Designing a minibinder around a tryptophan on a restriction enzyme domain

A tryptophan sat in the middle of this binding site, on a helix that also offered hydrophobic side chains and several lysines. The target was a type I restriction enzyme R protein N-terminal domain-containing protein from a marine sediment metagenome.

Target sequence: MNEKDIKEKLKKAIWNLFINQKDIFEFTPESGVTEWNLTHHLAFEIQKEFPEYQLDIELTKPSFNNRRPDIILHERQTHNNNFLVIEVKCQKSPLNDINKIKDYWFDYPLRYKFGASTNIENLHKYNITIIKNQDRNSKREE

Starting binder, 80 residues: MSKEELAALFFKDLTVGFDEFLAELAKEDSTDDQARDKAHVYGTMFLDEWEKEHAGFDARDVGNAAYDYVMSRIDEFLAQ

A model of the two together, with the target as the first chain:
């Protein structure tokens, strides 16, 4: 599965979020709906597109200096199948999410294969950036 | 109007709108990835506007079929 395939699956999940749960966006600007609420509903739709992985949200991992990725697709109890880490924002996407993925989630010991920066402002305004962990292909000694 | 009649009208209107969307897209220098993104956004916008204009319509009744339609149309366009 490559970056294009991942992006298309995430786009389908966003489409399903808009169709099935559109009213969460009607409350977001005025009701104070948190990124957690968006992340939860989006994660439900994402799991449908990646049935081969275990999905967890906001899971604190001690090996990351207790940092918390928004959504991960992995195999529990191992670092040998860390597939995709997704950062979710309700506002315009800053470069900070891309740097966070590269600096924290791609690095030893977790070495996620892919990262996604997903920015969802409303039904018609979203952006998905997929990045591949290039260092996993170098077969570094570790 | 029945759910079936609303769905048929929806796809009729979507077909006209998407034909116009593709005509405008053909004038642009979009990559395949950009074109697919634009088609996806067009579909969500069309559904949202159409639902607001048609009492008794529920986007959930056509959502999966509309996704398949939009993505198949853009893939066909890009394959020529």
């Amino acid at each position: 599965m490559n970056e294009k395939d991942i992006k298309e699956k995430l786009k389908k999940a966003i489409w399903n979020l808009f169709i099935n749960q559109k009213d969460i966006f009607e409350f977001t600007p005025e009701s104070g709906v948190t990124e957690w609420n968006l992340t939860h509903h989006l994660a439900f739709e994402i799991q449908k597109e990646f049935p081969e992985y275990q999905l967890d949200i906001e899971l604190t991992k001690p090996s990351f200096n207790n940092r918390r990725p928004d959504i991960i697709l992995h195999e529990r109890q191992t670092h040998n199948n860390n597939f995709l880490v997704i950062e979710v924002k309700c506002q315009k996407s800053p470069l900070n999410d891309i740097n966070k993925i590269k600096d924290y989630w791609f690095d030893y010991p977790l070495r996620y294969k892919f990262g996604a920066s997903t920015n969802i402002e409303n039904l018609h305004k979203y952006n998905i950036t997929i990045i591949k962990n290039q260092d996993r292909n170098s077969k570094r000694e570790e | 109007m029945s759910k079936e009649e609303l769905a048929a009208l929806f796809f009729k209107d979507l077909t006209v709108g998407f034909d116009e969307f593709l005509a405008e897209l053909a004038k642009e220098d979009s990559t395949d990835d950009q074109a697919r993104d634009k088609a996806h956004v067009y579909g969500t916008m069309f559904l949202d506007e159409w639902e607001k204009e048609h009492a008794g319509f529920d986007a959930r009744d056509v959502g999966n079929a509309a996704y398949d339609y939009v993505m198949s149309r853009i893939d066909e366009f890009l394959a020529q």

The binder met that tryptophan, W15, with its second and third helices. Every structure here, and every gain, loss or tie, was a computational estimate rather than a measurement. Each round made replacements in the baseline, the best binder so far, and was judged against it.

Round 1 combined D37F, D48N and Y67W. The binder's D37 had formed salt bridges with the target's K7 and K11, D48 had paired with K22 and touched L123, and Y67 had rested on K12 and W15. Following these replacements, the complex was predicted to be less stable. No reliable arrangement emerged, so the cause stayed open.

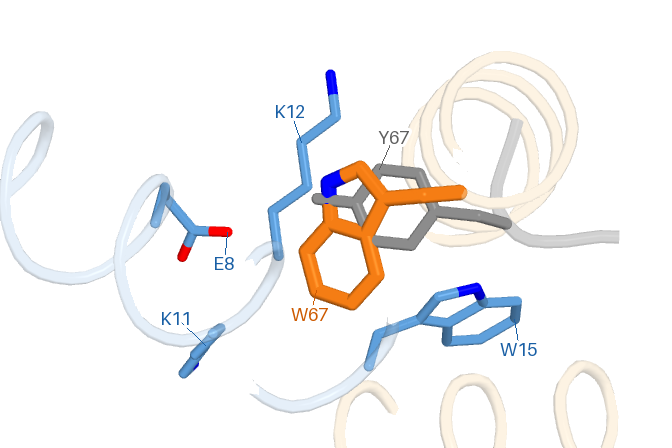
Y67W near the target's E8, K11, K12 and W15, with the old side chain gray, the new one orange and target residues blue. Dashes in these pictures mark polar contacts in a single prediction; only those that persist from model to model count as bonds in the text.

Round 2 tried D37G alone, removing the second-helix aspartate that paired with the target's K7 and K11. With glycine there, predicted affinity rose sharply, and this became the baseline. G37 only grazed K11 and Y126, but the binder's D33 picked up K11, T44 reached I19 and V70 met W15. Losing the side chain may have let the helices settle closer.

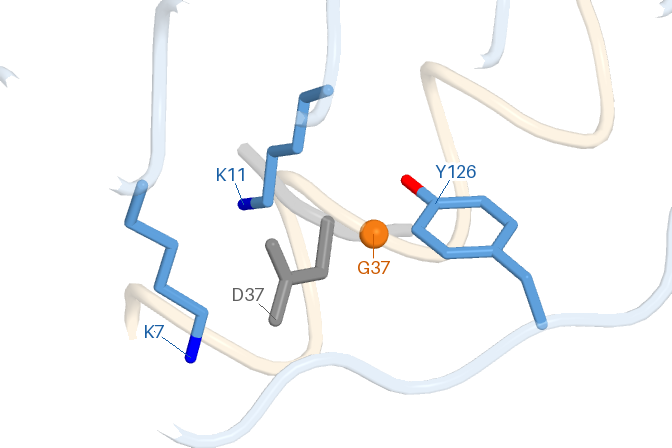
D37G beside the target's K7, K11 and Y126.

Round 3 made M45E, putting a charge where methionine had leaned on the target's H124. As a result, a great deal of predicted affinity was lost. The binder could not be placed with confidence, leaving no contacts to explain the drop.

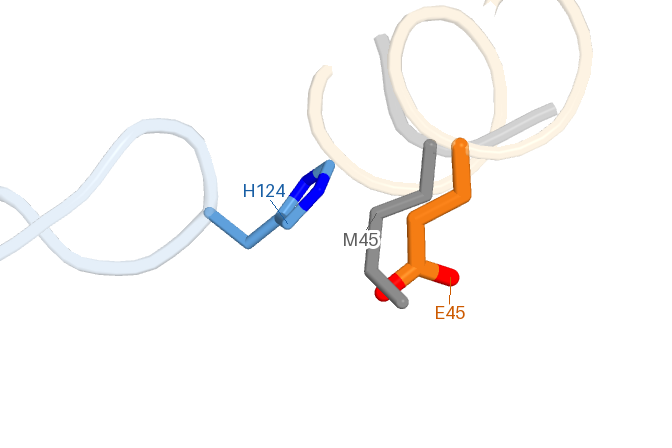
M45E next to the target's H124.

Round 4 brought T44K, D48N and A59G. The binder's T44 had nestled among the target's W15, F18 and I19 and hydrogen bonded to H124, D48 had engaged K22 and H124, and A59 had brushed I19. Modelled binding was far worse than the baseline's, with no trustworthy structure. A long, charged lysine plausibly fit badly in threonine's largely hydrophobic niche, though it was not tested alone.

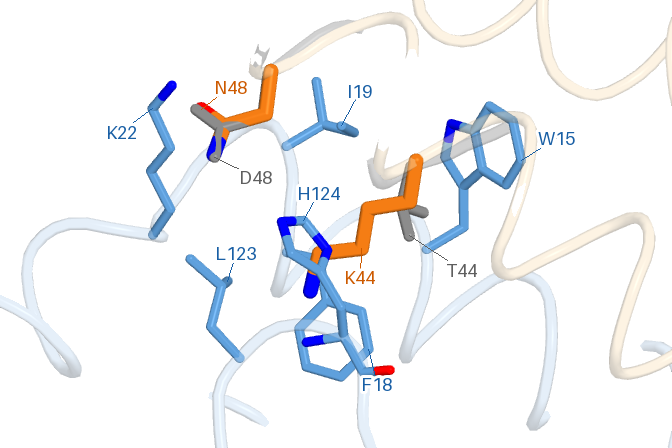
T44K and D48N laid onto the earlier design's pose, with the target's W15, F18, I19, K22, L123 and H124.

Round 5 tested D33F, T44S and R60Q. The binder's D33 had paired with the target's K7 and K11, T44 had occupied its niche by W15, and R60 had lain along I19 and N20. Here, computed binding got much worse, and the docking was uncertain. Serine keeps threonine's hydroxyl but lacks its methyl, so lost packing may have contributed, as may the lost salt bridges.

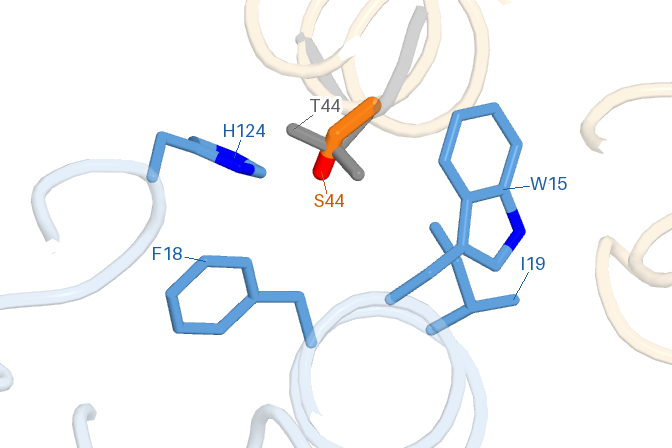
T44S overlaid on the earlier design's pose, near the target's W15, F18, I19 and H124.

Round 6 was D48F, at the aspartate that made a salt bridge to the target's K22 and a hydrogen bond to H124. This replacement weakened predicted binding. The phenylalanine found L123 instead, but that greasy contact apparently did not repay the polar ones it cost.

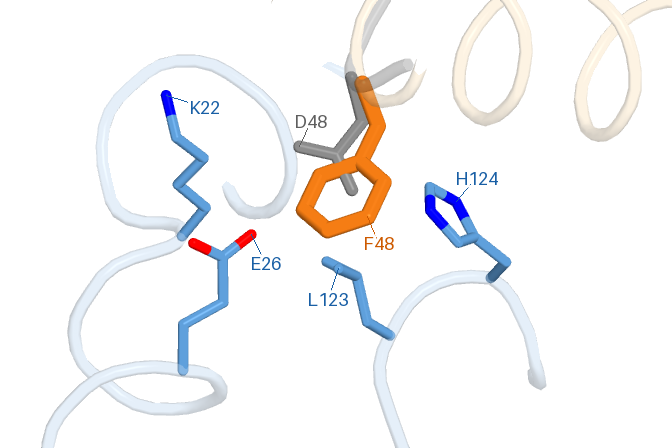
D48F among the target's K22, E26, L123 and H124.

Round 7 grouped M45K, D48P, A59S and A66S. The binder's M45 had touched the target's H124, D48 had held K22 and H124, and the alanines had skimmed I19 and W15, respectively. The resulting complex was computed to be less stable. K45 and the serines kept similar contacts, and the binder's N64 gained a hydrogen bond to N16, but P48 merely touched K22, and D33 lost its salt bridges. Proline, which has no charge and tends to bend helices, was a reasonable suspect.

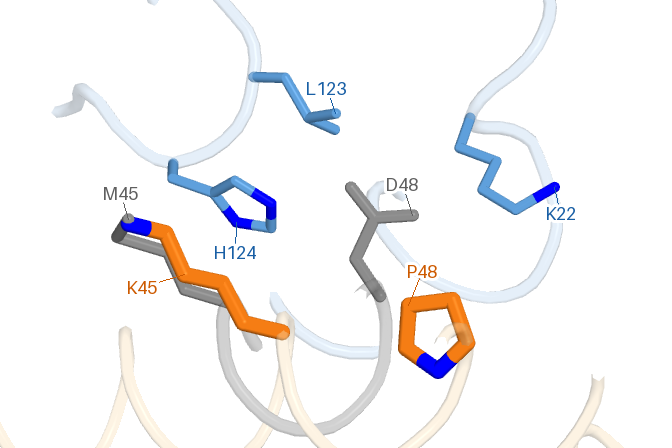
D48P and M45K with the target's K22, L123 and H124.

Round 8 introduced H40V, V41T and Y67I. The binder's H40 had sat among the target's K11, I14, W15 and Y126, hydrogen bonding to Y126 and the K11 backbone. V41 had touched Y126, and Y67 had covered K12 and W15. With these replacements, expected affinity fell steeply, and no dependable complex was found. Trading flat rings for smaller branched side chains may have left W15 poorly covered.

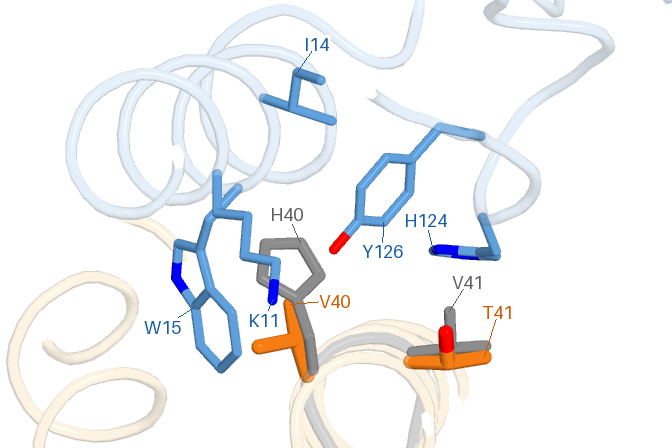
H40V and V41T laid onto the earlier design's pose, by the target's K11, I14, W15, H124 and Y126.

Round 9 combined H40F, Y42F, M45E and N64D. The binder's H40 had filled the hollow between the target's K11, I14, W15 and Y126, Y42 had no lasting contact, M45 had met H124, and N64 had grazed K12 and N16. Predicted affinity was gained, and the whole set entered the baseline.

F40 gave up histidine's hydrogen bonds but extended its packing to the target's F18, while D64 formed a salt bridge with K12. E45 still touched H124, F42 stayed clear of the target, and D33 lost its salt bridges. A hydrophobic ring in a hydrophobic hollow and an acid facing a lysine both made chemical sense, though neither was isolated. M45E had been very costly alone, so its effect seemed to depend on its company.

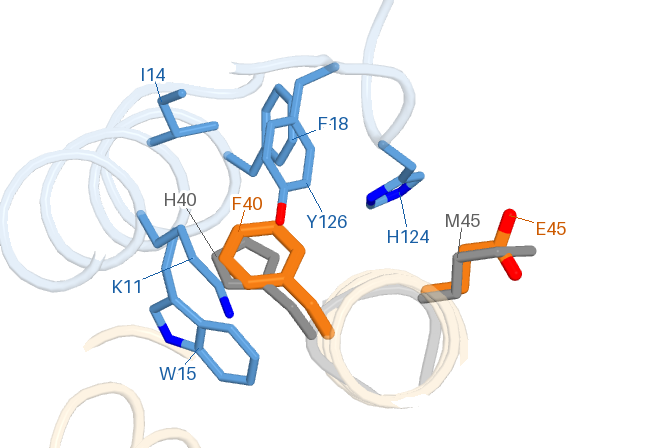
H40F and M45E with the target's K11, I14, W15, F18, H124 and Y126.

Round 10 tried F40Y, E45L and A66S. The binder's F40 had filled the hollow beside the target's W15, E45 had touched H124, and A66 had just reached W15. Predicted binding was far poorer than the baseline's, and no convincing placement came out. Tyrosine's extra hydroxyl may have lacked room, but the other replacements could also have been responsible.

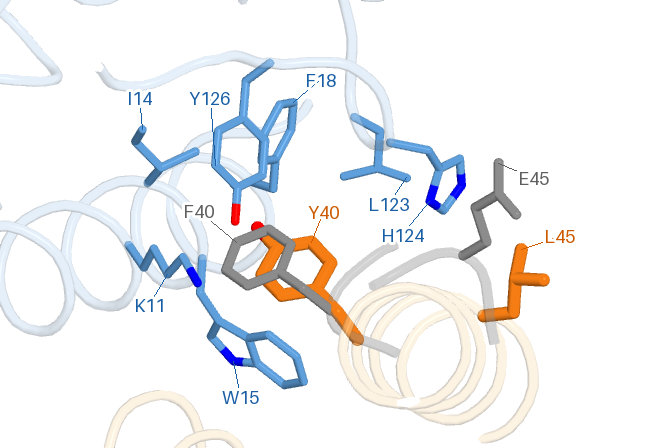
F40Y and E45L near the target's K11, I14, W15, F18, L123, H124 and Y126.

Round 11 made M1P and S30D in the binder's loops and G37D in its second helix. None of the old residues had a steady hold on the target. This time, modelled binding got better, and the variant became the baseline.

The restored D37 formed a salt bridge with the target's K11 and a hydrogen bond to Y126, while P1 and D30 made no lasting contact. Removing this same aspartate had helped greatly in round 2. Perhaps it fit better with F40 nearby, although an indirect contribution from the loops could not be excluded.

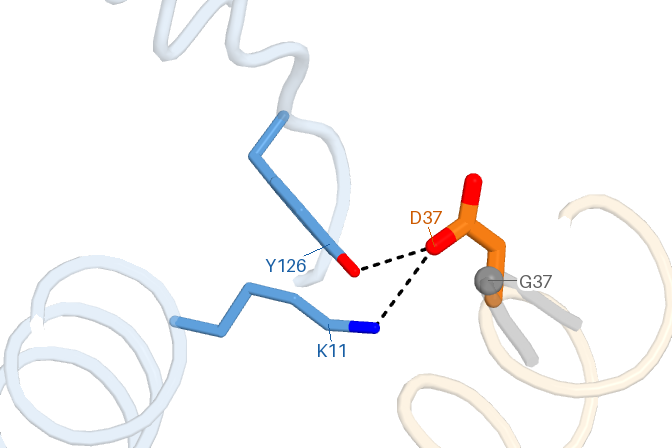
G37D facing the target's K11 and Y126.

Round 12 brought L14F, E28S, V41A and E45K. The binder's L14 and E28 had no steady target contact, V41 had brushed the target's H124 and Y126, and E45 had rested on H124. These replacements weakened computed binding. K45 kept that contact and A41 still skimmed H124, but the binder's R36 lost its salt bridge to E8 and D37 its hydrogen bond to Y126. A small shift of the second helix may have cost more than the packing gained elsewhere.

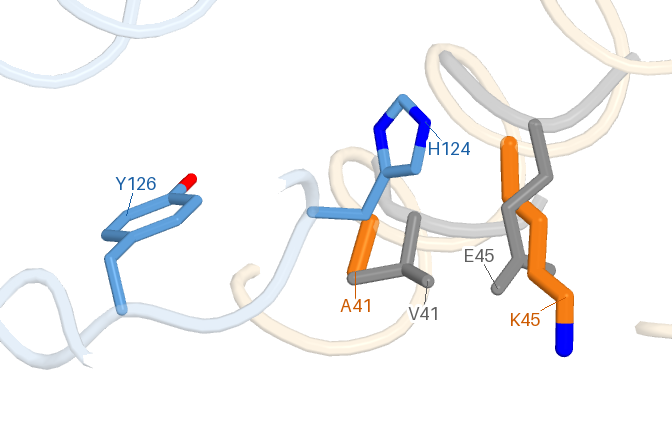
E45K and V41A beside the target's H124 and Y126.

Round 13 was T44V, exchanging a hydroxyl for a methyl in the residue that touched the target's W15, F18 and I19 and hydrogen bonded to H124. Following this replacement, the modelled complex was less stable. Valine kept the hydrophobic contacts and added L123, yet the hydrogen bond vanished, as did the one from the binder's D48 to H124. With the shape almost unchanged, this suggested that the hydroxyl mattered.

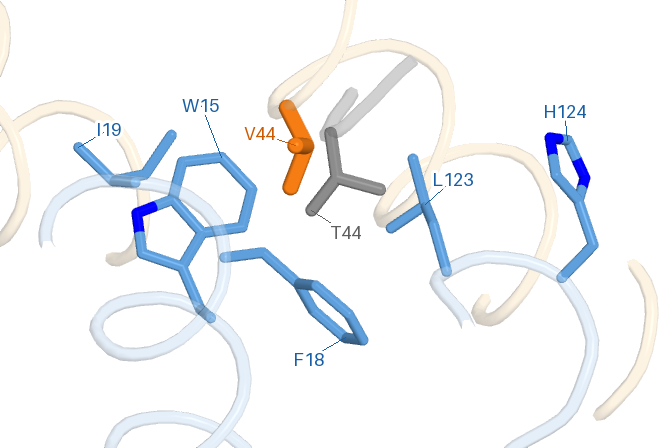
T44V among the target's W15, F18, I19, L123 and H124.

Round 14 made R60V, shortening a third-helix arginine that lay against the target's N20. With valine there, predicted affinity held about steady, and the baseline kept its arginine. V60 touched N20 too, so this contact seemed to need neither length nor charge.

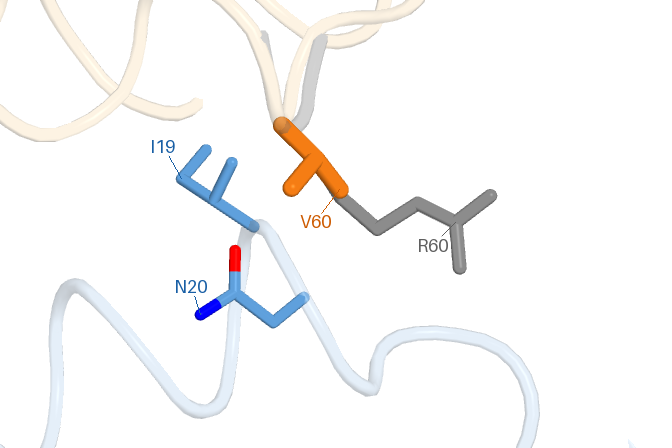
R60V near the target's I19 and N20.

Round 15 tested R36K, F40N, E45D and L47V. The binder's R36 had paired with the target's E8, F40 had filled its hollow, E45 had met H124, and L47 had touched W15 and I19. As a result, much of the expected affinity was lost. K36 kept E8 but approached the like-charged K4, and D45 kept H124. N40 hardly reached the hollow's walls, V47 lost W15, and the binder's D64 let go of K12. Thinner packing around the tryptophan was a likely contributor.

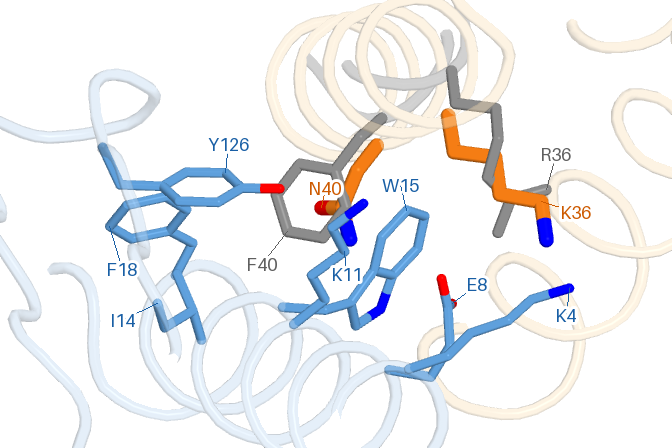
F40N and R36K with the target's K4, E8, K11, I14, W15, F18 and Y126.

Round 16 placed glutamines with D37Q, V41Q and R60Q. The binder's D37 had bonded to the target's K11 and Y126, V41 had grazed H124 and Y126, and R60 had touched N20. Computed binding was worse than the baseline's. Q37 hydrogen bonded to the Y126 backbone, Q41 leaned on H124 and Q60 kept N20. However, the salt bridges to K11, E8 and K22 all disappeared, which probably outweighed the new contacts.

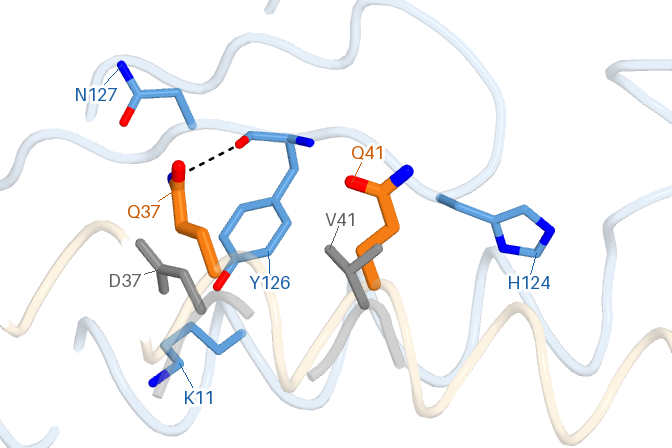
D37Q and V41Q by the target's K11, H124, Y126 and N127.

Round 17 combined F40L, E45D, R60E and Y67V. The binder's F40 and Y67 had flanked the target's W15, while E45 had touched H124 and R60 had touched N20. For this set, predicted binding got far worse, and the binder's position was unresolved. As in round 8, losing both rings was a plausible but unproven cause.

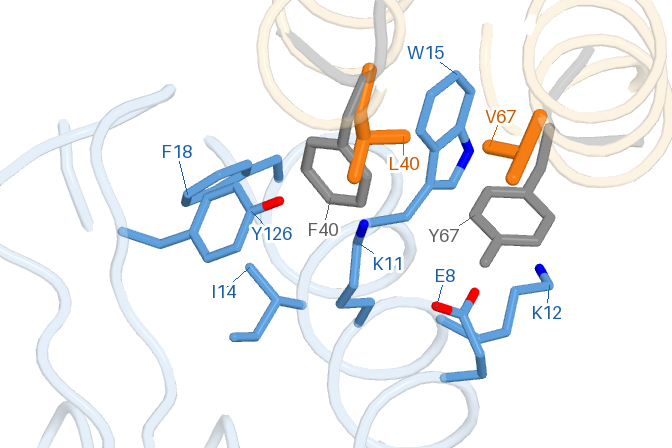
F40L and Y67V overlaid on the earlier design's pose, with the target's E8, K11, K12, I14, W15, F18 and Y126.

Round 18 tried F40L, T44Y, G63E and V70L. All the original residues had contacted the target's W15, with the binder's G63 doing so through a backbone hydrogen bond. These replacements greatly weakened modelled binding and left no credible structure. Larger side chains at 44, 63 and 70 may have crowded the tryptophan.

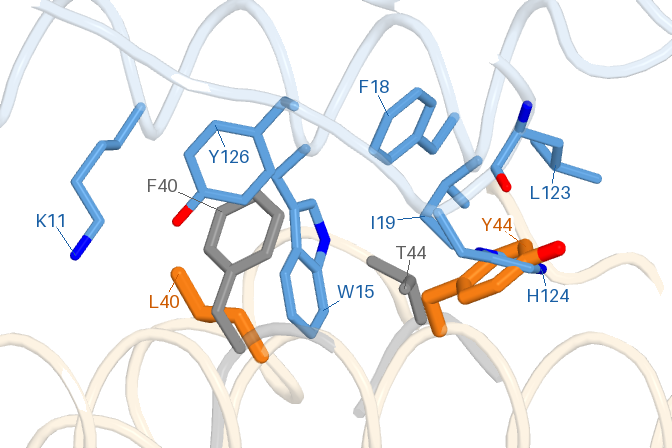
T44Y and F40L laid onto the earlier design's pose, near the target's K11, W15, F18, I19, L123, H124 and Y126.

Round 19 made V41H, A59L, Y67M and V70L. The binder's V41 had skimmed the target's H124 and Y126, A59 had brushed I19, Y67 had covered K12 and W15, and V70 had touched W15. Afterwards, the complex was predicted to be far less stable. Without a reliable model, added bulk and the missing tyrosine ring could not be told apart as causes.

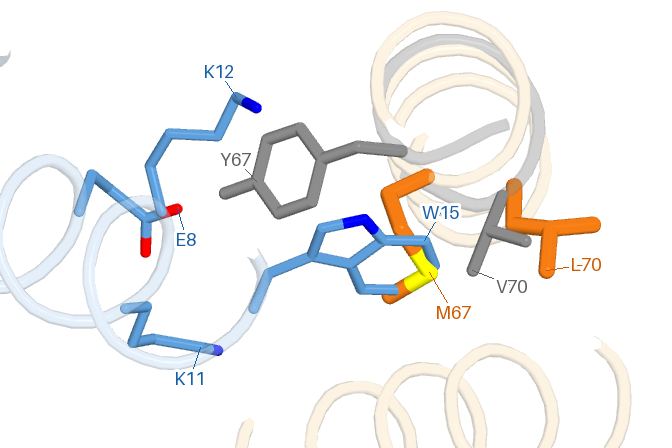
Y67M and V70L overlaid on the earlier design's pose, by the target's E8, K11, K12 and W15.

The best design overall came from round 11, with a confidently modelled interface and far better predicted binding than the start. It carried M1P, S30D, H40F, Y42F, M45E and N64D, and position 37 had returned to aspartate.

Final binder: PSKEELAALFFKDLTVGFDEFLAELAKEDDTDDQARDKAFVFGTEFLDEWEKEHAGFDARDVGDAAYDYVMSRIDEFLAQ

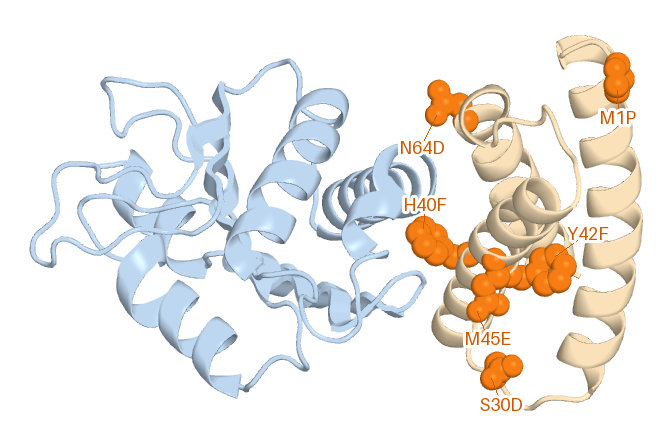
The whole final complex, with the target pale blue, the binder pale orange and side chains that differ from the start as orange spheres.

The predictions favored a binder that wrapped the target's W15 closely. That meant phenylalanine at binder position 40, reaching into the hollow lined by I14, F18 and Y126, with L47, Y67 and V70 around the tryptophan and glycine at 63 offering its backbone. Position 44 suited threonine, which supplied both hydrophobic packing and a hydroxyl for the target's H124.

Around this core, the predictions favored complementary charges. The binder's D48 and E51 faced the target's K22, D64 faced K12, D37 faced K11 and R36 faced E8. The value of an acid at 37 or 45 appeared to depend on the rest of the design, while position 60 tolerated valine.

The clearest things to avoid, by these estimates, were valine at 44 and phenylalanine at 48, each of which gave up polar bonds for hydrophobic contact. Designs that put a non-aromatic residue or tyrosine at 40, replaced Y67, or enlarged 44, 63 or 70 also fared poorly, although those replacements were only ever tested in combination.